Designing a nanobody against a cyanobacterial PIN domain protein

We begin with a nanobody of 126 residues that had no settled position on its target, a PIN domain-containing protein from Cyanobacteriota. All structures and binding effects here were predicted by computation, and none was measured in a laboratory.

The starting nanobody: EVQLVESGGGLVQPGGSLRLSCAASGFGFRYAPYSWVRQAPGKGLEWIGRIDSQGNTEYNPSLKSLVTISRDNSKNTLYLQMNSLRAEDTATYYCARDRKFGDDYSSGDIDYFAYWGQGTTVTVSS

The target: MSYLLDTNHCSYIINGNPQVTDTLKSSSSVTIGISIITYAELLYMTEKSALKSQNLGAVQVFLSDVDLYFIDEETAIIYSRLKSSVFNYFAPQEKSKRRNFSIENLGFSDHDLWIAATAIQHNLTLVSADSDFRRIHQVQPFPLESWV

Predicted starting complex, target first:
Amino acid sequence: MSYLLDTNHCSYIINGNPQVTDTLKSSSSVTIGISIITYAELLYMTEKSALKSQNLGAVQVFLSDVDLYFIDEETAIIYSRLKSSVFNYFAPQEKSKRRNFSIENLGFSDHDLWIAATAIQHNLTLVSADSDFRRIHQVQPFPLESWV
Amino acid sequence: EVQLVESGGGLVQPGGSLRLSCAASGFGFRYAPYSWVRQAPGKGLEWIGRIDSQGNTEYNPSLKSLVTISRDNSKNTLYLQMNSLRAEDTATYYCARDRKFGDDYSSGDIDYFAYWGQGTTVTVSS
Repeated sequence: MSYLLDTNHCSYIINGNPQVTDTLKSSSSVTIGISIITYAELLYMTEKSALKSQNLGAVQVFLSDVDLYFIDEETAIIYSRLKSSVFNYFAPQEKSKRRNFSIENLGFSDHDLWIAATAIQHNLTLVSADSDFRRIHQVQPFPLESWV
Repeated sequence: EVQLVESGGGLVQPGGSLRLSCAASGFGFRYAPYSWVRQAPGKGLEWIGRIDSQGNTEYNPSLKSLVTISRDNSKNTLYLQMNSLRAEDTATYYCARDRKFGDDYSSGDIDYFAYWGQGTTVTVSS
């Protein structure tokens, strides 16, 4: 099975959270990966940290255990279609209200759409407890689960 | 839950050497930094040193010449090598996960160590 982890699940693994790590141990053939967006979020956490060297070291060791997925032309196509579908599903029908409506009004960032597009592109199961991914899933089904 | 178990303590003569082990159970040993801490009878906790996930070490300056910390990620085990032991090195020795990933507080504050072992006692006596 091939999974794409969100930032929180990466942190759970690095910190040895038993609920997440027991899920990994119960599967004998698990491949885990992260998007370049999630990698950037992990790096940002280290840049903010008073313990930069220790936290960067943890991220580097963790990265050696996972696959890293980059954004390319196919990702951009999937992202653009997904963003349009999310907009159309949630946007008001009244033209004046639609003119000022944005994805940010739904309470999630473009990061979520890029991560979802990465999962769709590579046929990966996205692992997240974040309600934003459940809302994207309503619009465009893709494999989604939570380990917490 | 991560569990840490120290071993290798016991009676040693002055001038002797001893290697303590800390076995970690659970997932993610290789990602975490770990510290050794000791407590002499009737005294407070004294930080000995740490080793990060990349193998880099940092030591309490007063103990640096006496100790070496190492780790074996394939065995999920942390080690403390102690040499030239003296009576004042008599203590209970603990291993601890130094800090959780993402913590922003200053390093070396024992109050923020995430997980502790039960300790192993070293007695240095003739």

Residues are numbered sequentially along each chain, not by an antibody scheme. Each variant was made from the best design so far, the parent, and compared with it.

The first variant changed the binder's Arg30 to His and Tyr31 to Thr in CDR1, and Arg97 to Thr in CDR3. With the parent's placement uncertain, none of the old residues had identifiable partners. Computed binding went down, and the variant found no settled position either.

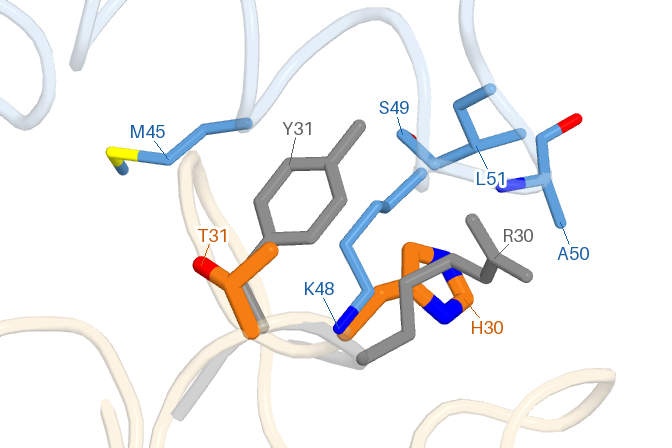
Tyr31 to Thr and Arg30 to His, with the parent laid onto the new pose, old side chains in gray, new ones in orange, and target Met45, Lys48 and Leu51 in blue. Dashes in these pictures mark polar contacts in a single prediction; the description keeps to bonds found in a majority of the models.

Next came Gly28 to Leu and Tyr31 to Ile in CDR1, Ser53 to Thr in CDR2, and Phe101 to Leu in CDR3. The modelled interaction got weaker. There was still no dependable interface, so the loss could not be traced to any one substitution.

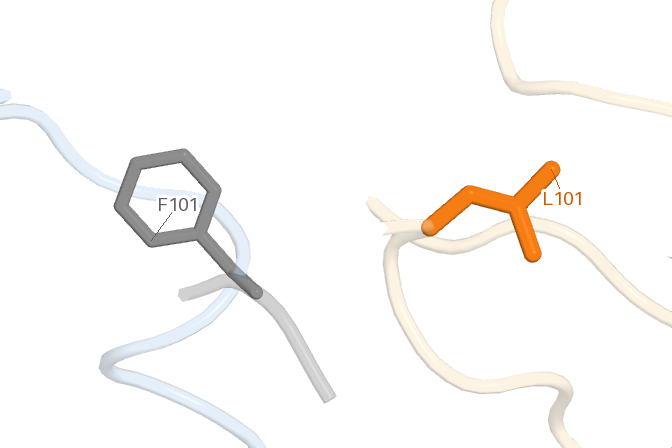
Phe101 to Leu, with the parent laid onto the new pose and no target residue near enough to draw.

The third variant put larger rings into two loops, changing Pro33 to His in CDR1 and Ser53 to Tyr in CDR2. The result was a predicted loss, with the binder's placement again unresolved.

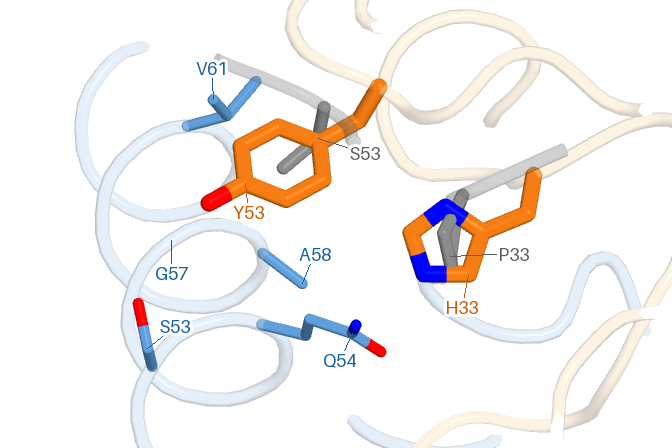
Ser53 to Tyr and Pro33 to His, with target Gln54, Gly57, Ala58 and Val61.

Another variant replaced two positively charged residues, taking Arg30 to His in CDR1 and Lys100 to Leu in CDR3. Predicted binding was reduced, and the complex was too uncertain to show whether charge was the reason.

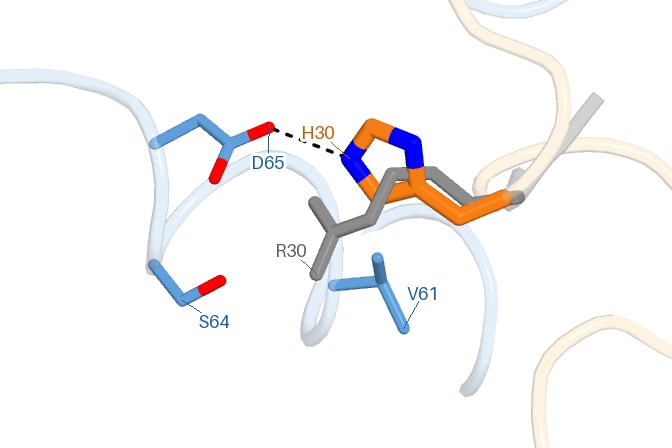
Arg30 to His, with target Val61, Ser64 and Asp65.

Then the binder's Tyr31 went to Phe alone, keeping the aromatic ring and removing its hydroxyl. Computed binding went down. Here the substitution was isolated, but there were no trustworthy contacts to explain its effect.

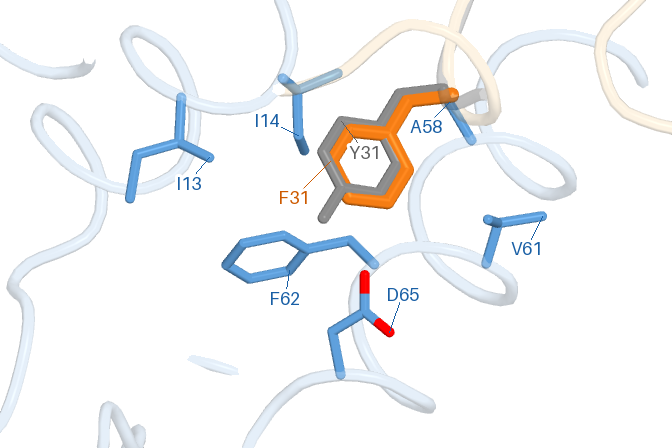
Tyr31 to Phe, with target Ile13, Ile14, Phe62 and Asp65.

At the same position, Tyr31 to Arg exchanged the ring for a long, positively charged side chain. This was expected to reduce affinity as well, and the nanobody still lacked a definite site.

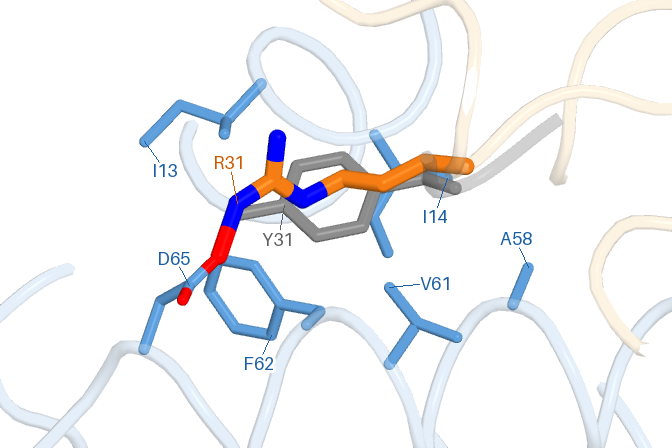
Tyr31 to Arg, with target Ile14, Val61, Phe62 and Asp65.

The seventh variant combined Tyr31 to Asn with three replacements of charged CDR3 residues: Arg97 to Val, Lys100 to His and Asp104 to Thr. The modelled interaction weakened, with no reliable pose to interpret. The starting design remained the parent.

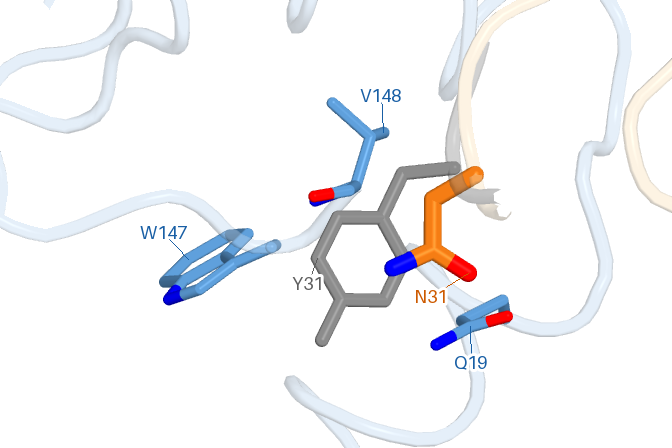
Tyr31 to Asn, with the parent overlaid on the new pose, and target Gln19, Trp147 and Val148.

The next variant changed Gly102 to Leu, giving a flexible CDR3 position a hydrophobic side chain. Computed binding went up, and for the first time the nanobody had a well-defined place on the target. Leu102 lay against the target's helical residues Met45, Thr46 and Asn55, and its backbone hydrogen-bonded to Asn55. Leucine probably helped by burying nonpolar surface, and perhaps by limiting the shapes the loop could take. This variant became the parent.

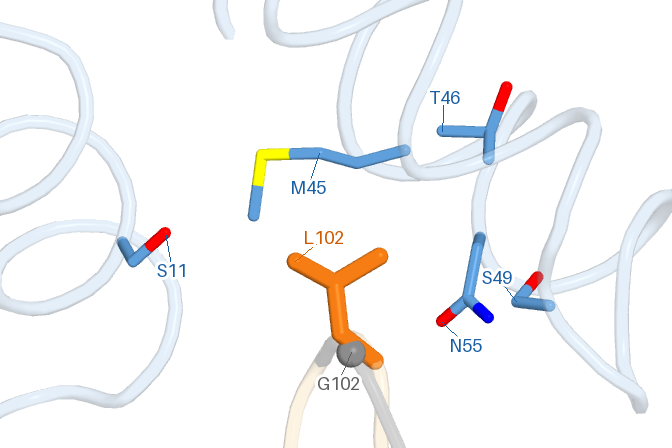
Gly102 to Leu, with target Met45, Thr46 and Asn55.

Two positions away, Lys100, which rested against target Asn15, was changed to Leu. This brought a large predicted loss, and the defined pose disappeared. The new arrangement was apparently sensitive to changes in CDR3, although the lysine's contact did not explain the size of the effect.

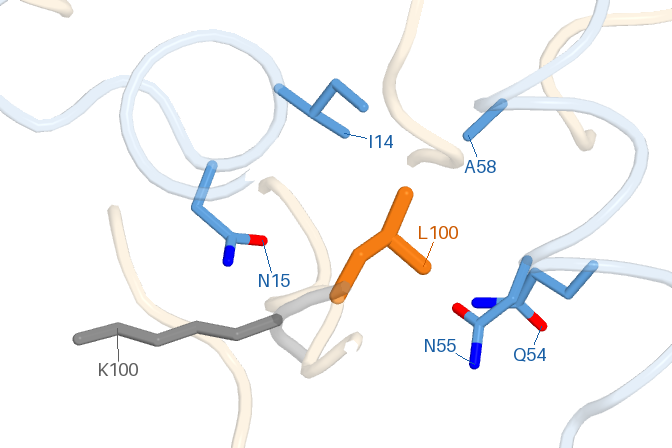
Lys100 to Leu, with target Ile14, Asn15 and Asn55.

From the same parent came Arg30 to His with Leu102 to Gln. Arg30 had touched target Val61 and formed a salt bridge with Asp65, while Leu102 had sat against Met45, Thr46 and Asn55. The modelled interaction got much weaker, and the placement became uncertain again. A polar amide may have been a poor substitute for the leucine that had established the pose, but the change at position 30 could also have contributed.

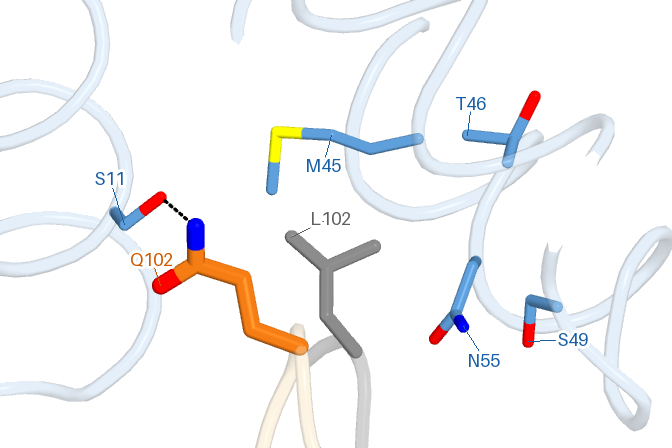
Leu102 to Gln, with target Met45, Thr46 and Asn55.

The eleventh variant paired Pro33 to Ile with Lys100 to Leu. The proline had been in contact with target Gln54, and the lysine with Asn15. Predicted binding was improved, and both substitutions were carried forward. Ile33 and Leu100 kept those same partners. Elsewhere, binder Arg30 gained a hydrogen bond to target Ser64, and binder Asp104 came against target Ala50.

Notice that Lys100 to Leu alone had caused a large predicted loss in this very parent, so Ile33 made the difference when Leu100 was present. Replacing proline may have let CDR1 adjust in a way that accommodated the altered CDR3, though the direct contacts gave little sign of how.

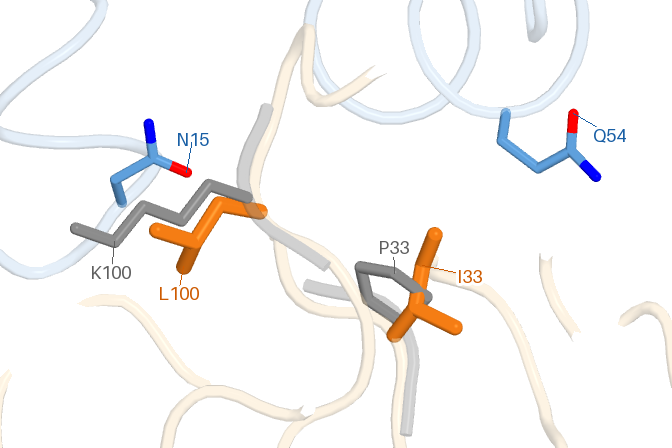
Lys100 to Leu and Pro33 to Ile, with target Asn15 and Gln54.

Next, Tyr31 went to Phe and the binder's Gln54, in CDR2, went to Leu. Tyr31 had nestled among target Ile14, Val61, Phe62 and Asp65, hydrogen-bonding to the aspartate. The glutamine had lain over target Gly57 and hydrogen-bonded to Gln60. Computed binding went down, and the parent was kept.

Phe31 sat among target Ile13, Ile14, Ala58, Val61 and Phe62, and Leu54 stayed over Gly57, but neither side chain could form the old hydrogen bond. Binder Arg30 and Arg97 also lost their bonds to target Ser64 and the Asn15 backbone, respectively. In this parent, those losses may have outweighed new contacts made by binder Asp52 and Leu100.

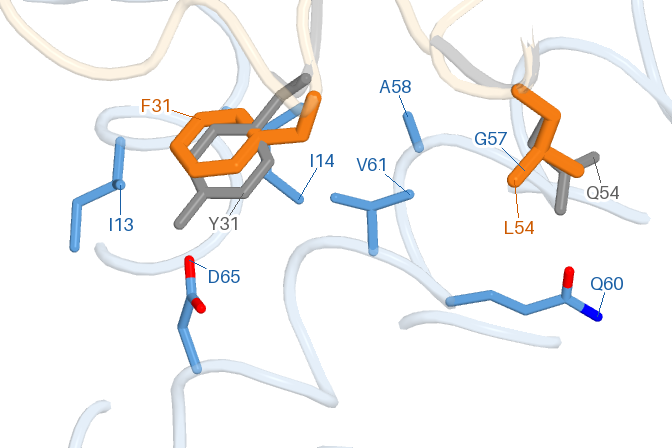
Tyr31 to Phe and Gln54 to Leu, with target Ile13, Ile14, Gly57, Gln60 and Asp65.

The following variant made three substitutions in CDR3: Asp98 to Glu, Asp103 to Glu and Ser107 to Pro. Asp103 had only grazed target Leu51, and the other two had no lasting contact. The modelled interaction got stronger, and all three passed into the parent.

Glu103 lay against target Lys48 and formed a salt bridge with it, plausibly because glutamate carries its charge one carbon farther out than aspartate. Glu98 just brushed target Asn15 and Leu51, and Pro107 had no regular partner. Binder Arg50, Asp52 and Leu100 picked up contacts with target Leu51, Gln54 and Ile14, respectively, while Arg30 and Arg97 lost their bonds to Ser64 and Asn15, which therefore seemed dispensable. The salt bridge was an attractive explanation, but it was not tested alone.

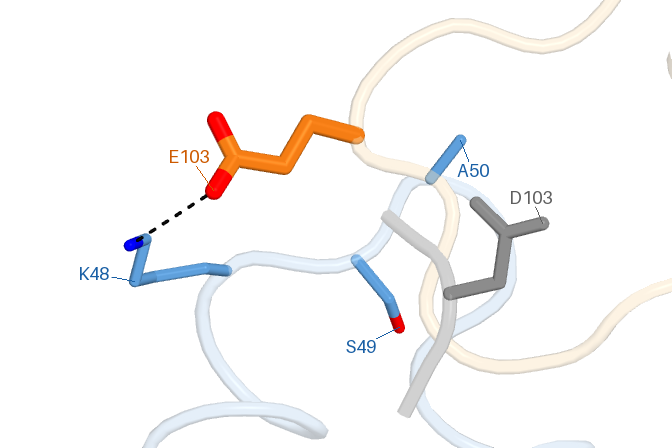
Asp103 to Glu, with the parent overlaid on the new pose, and target Lys48, Ser49 and Ala50.

Then came Tyr31 to Ser, Glu98 to Ile and Leu102 to Ile. Tyr31 had occupied its largely hydrophobic patch, and Glu98 had skimmed target Asn15 and Leu51. Leu102's contact by this stage was a backbone-to-backbone hydrogen bond with target Ala50. Predicted binding was sharply reduced, and the variant was set aside.

Ser31 reached only target Ala58 and Val61, giving up Ile14, Phe62 and Asp65, and binder Phe101 also lost touch with Ile14. Ile102 kept the backbone bond, Ile98 still brushed Asn15, and binder Val2 met target Gly16. Removing the ring from the patch seemed the likeliest cause, though the other substitutions could not be excluded.

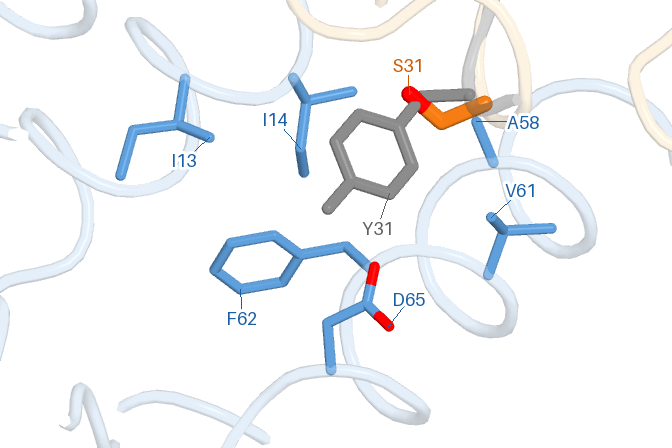
Tyr31 to Ser, with target Ile14, Ala58, Val61, Phe62 and Asp65.

The fifteenth variant spanned all three loops, with Arg30 to His, Tyr31 to Phe, Ser53 to Ala and Arg99 to Gln. Arg30 had held target Asp65 through a salt bridge, and Tyr31 had hydrogen-bonded to it from the hydrophobic patch. Ser53 had bonded to the backbone of target Ala58, and Arg99 had made only a glancing contact with Asn15. Together the substitutions were expected to enhance affinity, and all four were kept.

His30 stayed against target Val61 and hydrogen-bonded to Asp65. Phe31 sat among Ile13, Ile14, Ala58, Val61 and Phe62, and Ala53 also met Val61. Gln99 remained peripheral, and binder Phe101 lost its packing against target Asn55. One reading is that histidine satisfied the aspartate while phenylalanine and alanine covered the nonpolar surface beside it. Yet His30 and Phe31 had each appeared in predicted losses, so any benefit apparently depended on the surrounding residues.

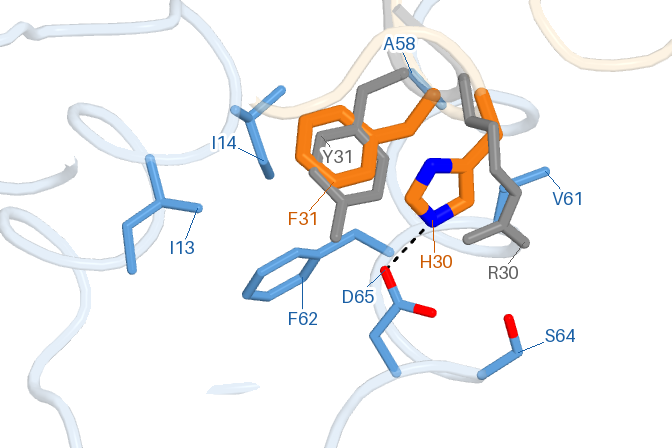
Tyr31 to Phe and Arg30 to His, with target Ile13, Ile14, Val61, Phe62 and Asp65.

In CDR2, the binder's Gln54 then went to Leu and Glu58 to Asp. The glutamine had covered target Gly57 and bonded to Gln60, while Glu58 had lightly touched the target's own Gln54. The result was a predicted gain, making this the parent. Leu54 stayed over Gly57 without the hydrogen bond, and Asp58 remained at the margin. A glycine in a helix leaves an open surface that leucine may cover well. However, Leu54 had also been part of a predicted loss, and the contacts did not reveal whether Asp58 or the changed surroundings made the difference.

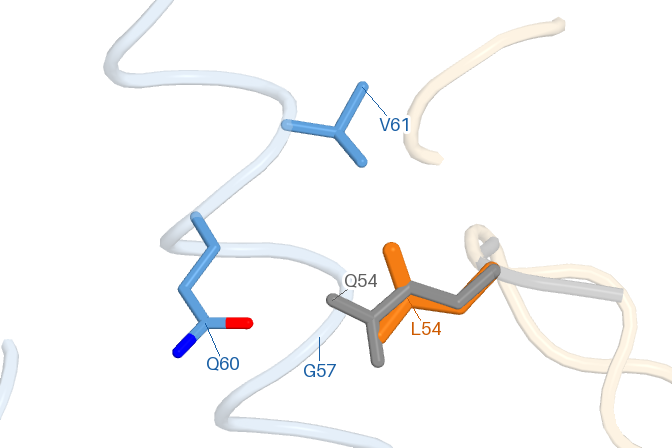
Gln54 to Leu, with target Gly57, Gln60 and Val61.

Farther along CDR3, a variant changed Ser106 to Asp, Ile110 to Val and Tyr112 to Gly, none of which had a persistent target contact. Predicted binding was essentially unchanged, and the parent stayed. The replacements did not engage the target either, which probably explains their small effect.

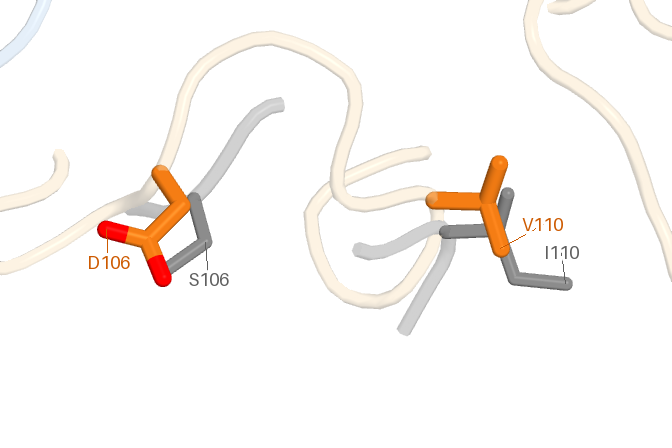
Ser106 to Asp and Ile110 to Val, with no target residue near enough to draw.

The best design overall was therefore the one that added Leu54 and Asp58. It also carried His30, Phe31, Ile33, Ala53, Glu98, Gln99, Leu100, Leu102, Glu103 and Pro107. Its computed binding was far stronger than that of the starting nanobody, and its interface was predicted with confidence.

The final nanobody: EVQLVESGGGLVQPGGSLRLSCAASGFGFHFAIYSWVRQAPGKGLEWIGRIDALGNTDYNPSLKSLVTISRDNSKNTLYLQMNSLRAEDTATYYCAREQLFLEDYSPGDIDYFAYWGQGTTVTVSS

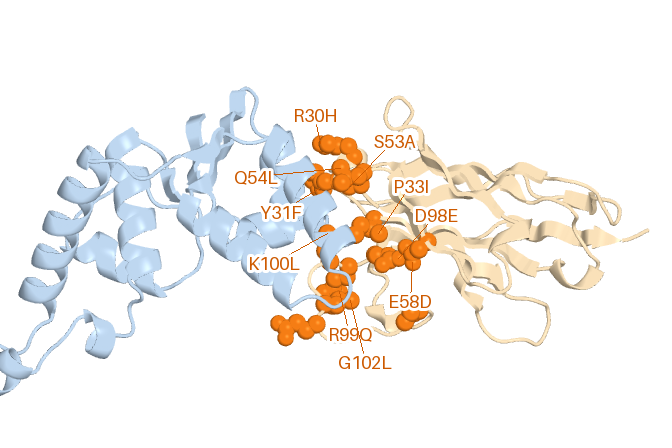
The whole final complex, with the target in pale blue, the binder in pale orange, and side chains that differ from the start as orange spheres.

So what did this target want from a binder? The predictions favored hydrophobic coverage of the helical surface around target Ile13, Ile14, Val61 and Phe62. That meant an aromatic ring at binder position 31, supported by Phe27 against target Ile13, Thr21 and Leu24, and by Phe101 against target Ser11, Ile14, Met45 and Val59. In combination, they also favored nonpolar side chains nearby: Ile33 together with Leu100, a small Ala53 by target Val61, and Leu54 over target Gly57.

Around that core, the favored design supplied polar partners, with a hydrogen-bonding side chain at position 30 for target Asp65 and a glutamate at 103 for target Lys48. The backbone of binder residues 100 to 102 bonded to target Asn15, Asn55 and Ala50, and leucine was the preferred residue among those tried at 102.

The predictions argued against small or polar replacements for the ring at 31, glycine or glutamine at 102, and Leu100 while position 33 was still proline, although several of those warnings came from combined substitutions. Positions 106, 110 and 112 tolerated change. Above all, they favored combinations, since a substitution that accompanied a predicted loss in one setting could belong to a predicted gain in another.